# A minibinder against an Ignavibacteriota oxidoreductase

The binder covers a patch of loops and helices on an NAD(P)H-dependent oxidoreductase from Ignavibacteriota, where nonpolar side chains lie among charged ones. All structures and binding effects described here come from prediction, not from laboratory measurement.

Target sequence: MTQIAVVNGSVQENNYLGFALKILISELKKHKDYSIVEVNLKDFNLPFPGEKIENDDSPKLRKILKTSDAYVLGTPEYNGTFTAKLKLMIENSGYPSLLKDKPISLIGIASGVLGAVKSLEHLRSVCSHIGGFALPRAVSVSHVEDRFSEDGKSLDTMVEKEIRNLAKNLINFLTSINKHLSA

Starting binder sequence: MMSKRVKITKIVALEFYLANPDLFSESDLENIRKILAYLKEDKDDPNLRRFFKSDEEIDEFIRRLR

In silico complex, binder last:
């Protein structure tokens, strides 16, 4: 069964990224042949390179990454780029990377007018360097607090449609792989 | 077995890039088309090998496409 890991790269209690990813997951779940695994990185204890820590969750993380055929990487924009925690996940994804040769969809959020443009640019570059296939047309959600109520209700139908299209684009990619495997 | 799926994934990725040509230079698009033809036909093309001496160089090009 094809498995998609949906990664929430935020470590903050506010959950606007979570609200955006909930829409994406609901669209992915329309495809009953796919398994969806949610990865909330705030809940994973991950070592820095070379570090040994108690209650190390990196083997659990790597198992999820290894068994996944595709990924969605979600991030807020902090200090002009994607989160340190998301980079730390990538540092724990092995060499060669467990994301190598697999499709990766990207979604970023920000409060500002530009959205998460820099985060998505940097993340796409990192994903490509480790050999992953960052799919075109990443989603950048600007003014994110205007797009969702405090309890997560979607307030902007165009933003919602963009998020659903990201999921559809990933599904189309996976369907194309399966079609080629069957030919 | 794993190499077949990886090969197909590369084919599908390159097809996705060609479907979004405004994101790439003409030189990159030409190389994508050459690599795609090589992967689909499983042929060692002398024209491709003038630019990419090994499969590792092809993989490095794909990696750099972003």
């Amino acid at each position: 069964m094809t498995q998609i890991a949906v990664v929430n790269g935020s470590v903050q209690e506010n959950n606007y990224l979570g609200f955006a990813l909930k829409i994406l997951i609901s669209e992915l779940k329309k495809h009953k042949d796919y398994s969806i695994v949610e990865v909330n990185l705030k809940d994973f204890n991950l070592p820095f390179p070379g570090e040994k820590i108690e209650n190390d969750d990196s083997p659990k993380l790597r198992k999820i990454l290894k068994t996944s055929d595709a990924y969605v990487l979600g991030t807020p924009e902090y200090n002009g780029t994607f989160t340190a925690k998301l980079k730390l996940m990538i540092e724990n994804s092995g060499y060669p990377s467990l994301l190598k040769d697999k499709p990766i969809s990207l979604i970023g959020i920000a409060s500002g007018v530009l959205g998460a443009v820099k985060s998505l640019e940097h993340l796409r570059s990192v994903c490509s360097h480790i050999g992953g296939f960052a799919l075109p047309r990443a989603v950048s959600v600007s003014h994110v607090e205007d797009r969702f109520s405090e309890d997560g209700k979607s307030l902007d139908t165009m933003v919602e449609k963009e998020i659903r299209n990201l999921a559809k684009n990933l599904i189309n990619f996976l369907t194309s792989i399966n079609k080629h495997l069957s030919a | 077995m794993m190499s077949k799926r990886v090969k197909i994934t590369k084919i599908v990725a390159l097809e996705f890039y060609l479907a979004n040509p405004d994101l790439f230079s003409e030189s990159d698009l030409e190389n994508i088309r050459k690599i795609l033809a090589y992967l689909k036909e499983d042929k060692d093309d002398p024209n491709l090998r003038r630019f990419f001496k090994s499969d590792e160089e092809i993989d490095e090009f794909i990696r750099r496409l972003r």

Residues numbered up to 66 are the binder's, and those from 100 upward are the target's. Each mutant is made from the baseline, the best design so far, and compared with it.

## Helix 1 and the binder's tail

I11V replaces a residue that grazes target H180, and Y17H one that rests on P136. Can this mutant out-bind the starting design?

No, it is predicted to fall short. It has no reliable placement on the target, so contacts cannot show which replacement is responsible.

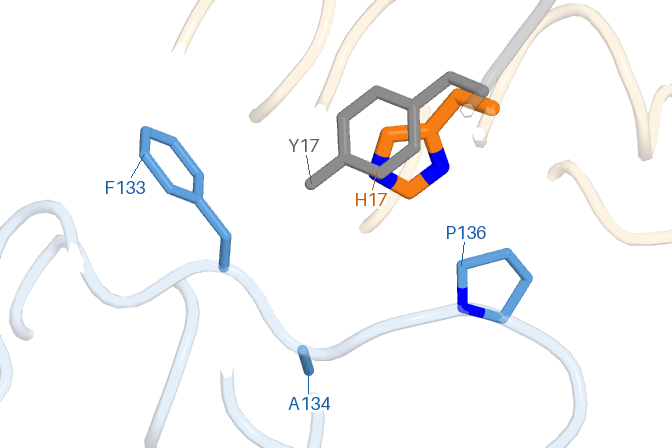
Y17H beside target F133, A134 and P136, with the old side chain gray, the new one orange and target residues blue. In every panel, a dashed line is a polar contact in that particular model; the text goes by what most predictions agree on, which may be fewer bonds.

K10F replaces a lysine lying against target F133, and R66I an arginine near the likewise positive R124. Does binding go up, go down or stay flat?

Far down, in the prediction. Relieving charge repulsion sounds helpful, but no trustworthy pose emerges, and the cause stays open.

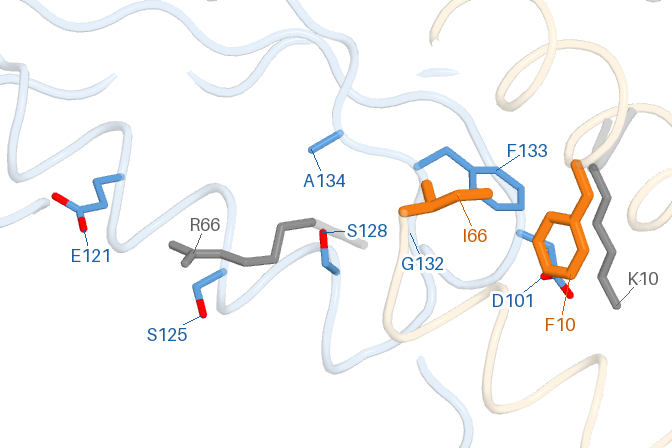
R66I and K10F, overlaid on the baseline pose, near target D101, S125, S128 and F133.

The next mutant combines V6T, I8A and E60D. V6 touches target D101, I8 lies against I177, H180 and L181, and E60 has no lasting target contact. Is this predicted to be the better binder?

Yes, and it becomes the baseline. T6 still meets D101, A8 retains L181, D60 stays clear, and binder R5 now settles on I177 and L181. The small alanine may make room for R5, and polar threonine may suit the aspartate, though neither is tested alone.

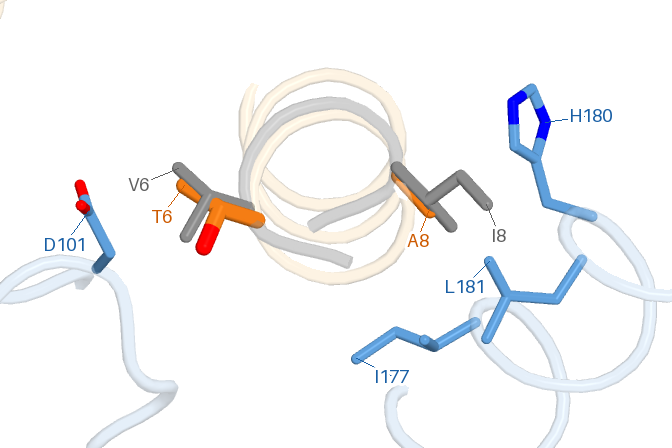
I8A and V6T with target D101, I177, H180 and L181.

## Around target F133 and F173

A13D changes an alanine tucked against target F133 and F173, while R63H changes an arginine resting on H129. Would you expect them to destabilise the complex?

Yes, it is predicted to be greatly destabilised, with no dependable pose. Pressing a carboxylate against aromatic rings is probably costly, although R63H may contribute.

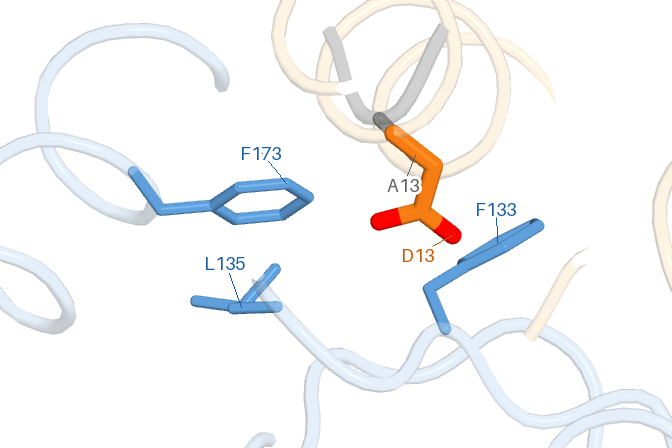
A13D, overlaid on the baseline pose, with target F133, L135 and F173.

In the baseline, N20 touches target P136 and I62 touches F133. Is N20W with I62K deleterious to binding?

Yes, it is predicted to be. W20 lies against P136 and R137, but K62 leaves F133 and binder R63 loses H129. A charged side chain plausibly covers the F133 ring less well than isoleucine.

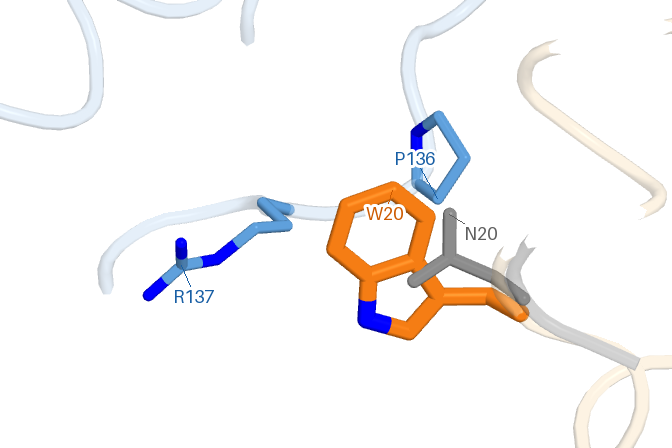
N20W with target P136 and R137.

K4Q, K10V and R63K come together. K4 brushes target L181, K10 lies on F133 near the positive K100, and R63 rests on H129. Can this mutant out-bind the baseline?

No, its predicted binding falls far short, and its placement is uncertain. Lysine's long, flexible chain may suit position 10 better than valine or phenylalanine, but both of those arrive with other replacements.

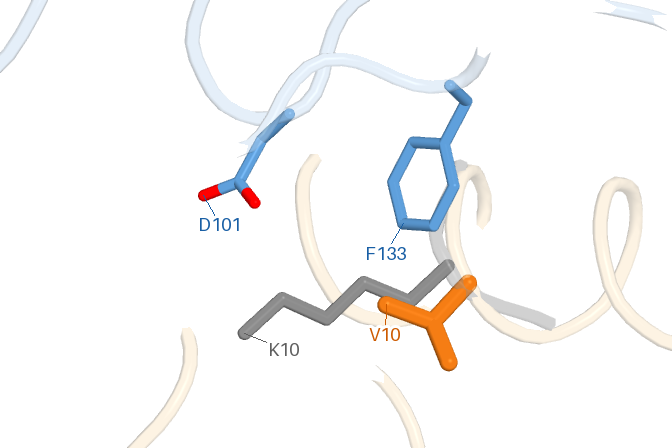
K10V with target D101 and F133.

V12I enlarges a side chain that meets target F173, S176 and I177, and I62F puts a ring where isoleucine meets F133. Is this mutant the better binder?

Yes, it is predicted better and becomes the baseline. Both positions keep their partners, and binder L23 gains contact with R137. Ring-to-ring packing between F62 and F133 is a plausible reason, though its effect cannot be separated from that of I12.

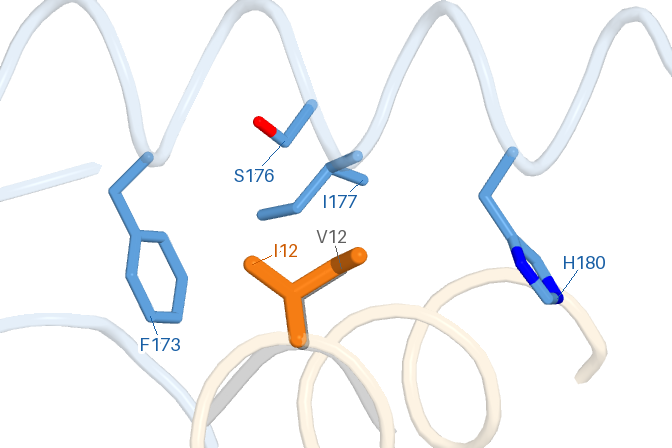
V12I with target F173, S176, I177 and H180.

Now consider K4Y, D59E and F62Y. K4 skims target L181, D59 forms a salt bridge with K100 near the negative D101, and F62 lies on F133. Would you expect a less stable complex?

Yes, the computed complex is much less stable and has no convincing pose. The added hydroxyl at 62 or the longer acid at 59 might fit poorly, but K4Y cannot be excluded.

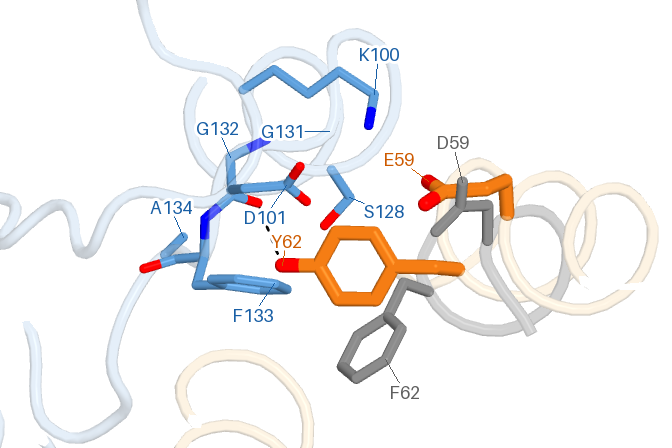
F62Y and D59E with target K100, D101, S128 and F133.

## The target's P136 loop and R124 helix

Y17K and N20G accompany F62I. Y17 and N20 both rest on target P136, N20 also touches and hydrogen-bonds to R137, and F62 covers F133. Are these replacements deleterious?

Yes, severely so in the prediction. K17 sits near the positive R124, G20 hardly reaches R137, binder D22 loses its salt bridge to R137, and L23 leaves P136 and R137. I62 still meets F133 and R63 gains G131, so the damage probably centres on the P136 loop.

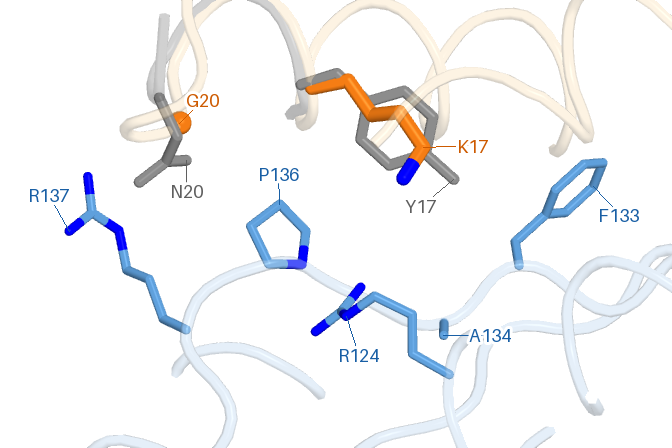
Y17K and N20G with target R124, P136 and R137.

K7R changes a residue with no lasting target contact, I12V restores valine against F173, S176 and I177, and R66F replaces an arginine that grazes R124. Is binding up, down or flat?

Up, by prediction, and this mutant becomes the baseline. R7 stays clear and V12 keeps the same partners, while F66 lies against R124 and S128 and makes a backbone hydrogen bond with S125. Binder F16 gains L135 and P136, and Y17 hydrogen-bonds to the A134 backbone, although A8 loses H180. An uncharged ring may nestle against R124 more easily than another arginine can, but R66F is not tested alone.

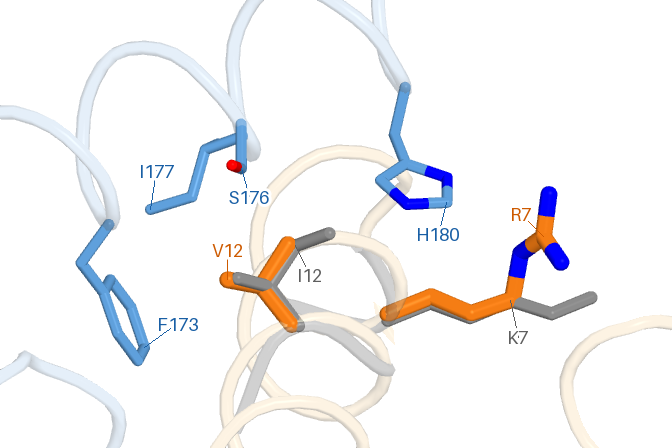
I12V and K7R with target F173, S176, I177 and H180.

N20H replaces the asparagine that touches target P136 and hydrogen-bonds to R137, while L36I alters a residue with no stable target contact. Is this mutant predicted to bind better?

No, far worse. H20 keeps P136 but loses R137, I36 stays off the target, and binder K10 approaches the positive K100. Histidine may fit this loop less well than the smaller asparagine.

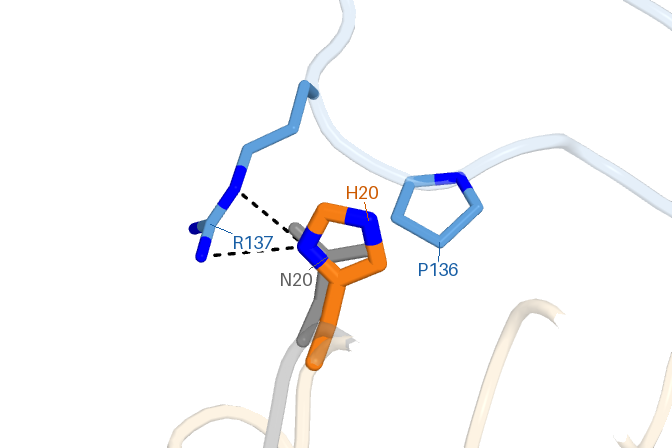
N20H with target P136 and R137.

N20H, at the same P136 and R137 contact, is now paired with I58L, at a position that makes no steady contact. Would you expect the complex to be destabilised?

Yes, the predicted loss is large. H20 only brushes R137 and L58 stays clear. Binder K10 gains a salt bridge to D101, but F16 loses N172, Y17 its bond to A134, and D22 its bridge to R137. The shared histidine is the likelier cause, perhaps by displacing its neighbours.

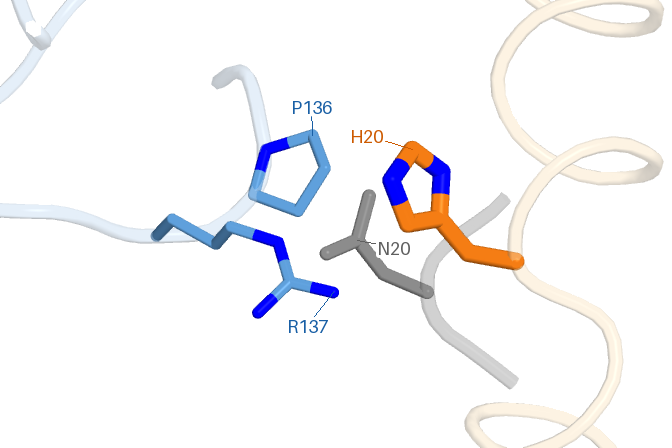
N20H beside target P136 and R137.

## The rim of the interface

M1S, K40E and E41L all replace residues without a persistent target contact. Are they deleterious to binding?

No, they are predicted to be about neutral, and the baseline stays. E40 just reaches target H180, while S1 and L41 remain clear, which probably explains why so little changes.

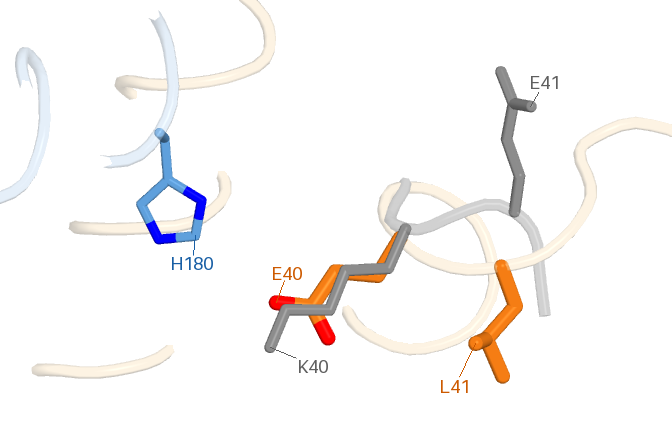
K40E and E41L with target H180.

N20H now joins F24Y and R50K. Of the old residues, only N20 holds the target, at P136 and R137. Can this mutant out-bind the baseline?

No, it is predicted to fall far short. H20 keeps asparagine's contacts, including the hydrogen bond, Y24 grazes P136, and K50 stays clear. However, Y17 loses its bond to A134, and F62 and R63 lose their backbone bonds with S128. Losing R137 therefore cannot explain every histidine mutant, and the ring may instead disturb how the binder sits.

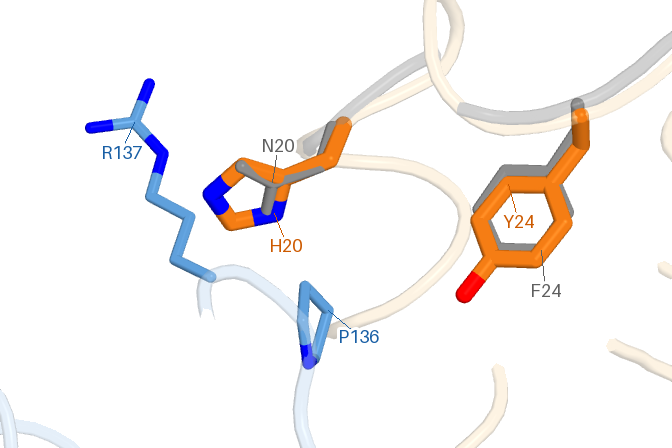
N20H and F24Y with target P136 and R137.

Take T6Y, I11L and R63N together. T6 touches target D101, I11 touches H180, and R63 rests on H129 with a backbone hydrogen bond to S128. Does binding rise, fall or hold?

It falls sharply in the prediction. Y6 and L11 keep their partners and K10 gains a salt bridge to D101, but N63 only skims S128, H129 and G131. Arginine's reach may matter, since histidine and lysine at 63 also appear in much poorer mutants, though never alone.

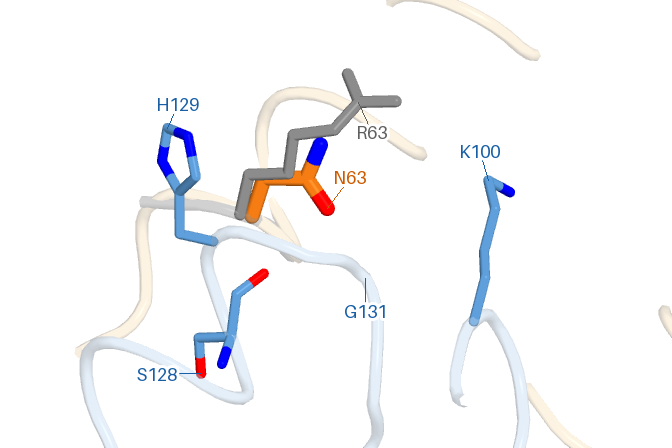
R63N with target K100, S128, H129 and G131.

## The whole interface

The best design is the mutant that introduces K7R, I12V and R66F. It differs from the start by V6T, K7R, I8A, E60D, I62F and R66F, and is predicted to bind far better, with a confidently modelled interface.

Its sequence: MMSKRTRATKIVALEFYLANPDLFSESDLENIRKILAYLKEDKDDPNLRRFFKSDEEIDDFFRRLF

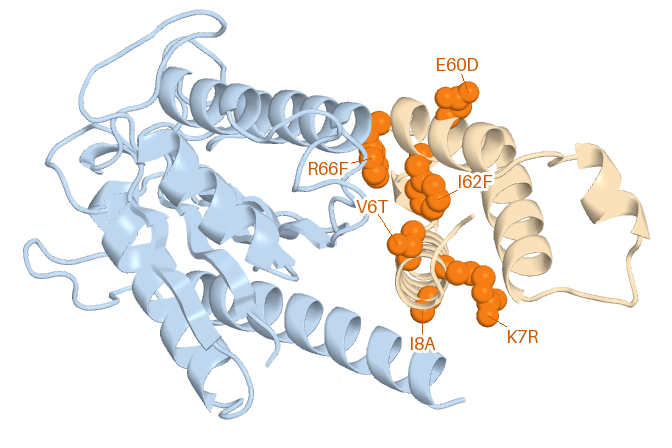
The final complex, with the target pale blue, the binder pale orange and side chains that differ from the start as orange spheres.

The predictions favor close, uncharged packing over target F133, F173 and I177, supplied by compact T9, V12 and A13 and aromatic F16 and F62. Small A8 and long R5 meet L181, while T6 meets D101. At the P136 loop, they favor Y17 and N20, which combine packing with hydrogen bonds, and acidic D22 opposite R137. Toward the binder's tail, they favor D59 opposite K100, arginine at 63 against H129, and phenylalanine at 66 against R124.

They disfavor charge at 13, 17 or 62, tyrosine at 62, and the replacements tried for K10, Y17, N20 and R63. Because every mutant combines replacements, each of these preferences remains an inference.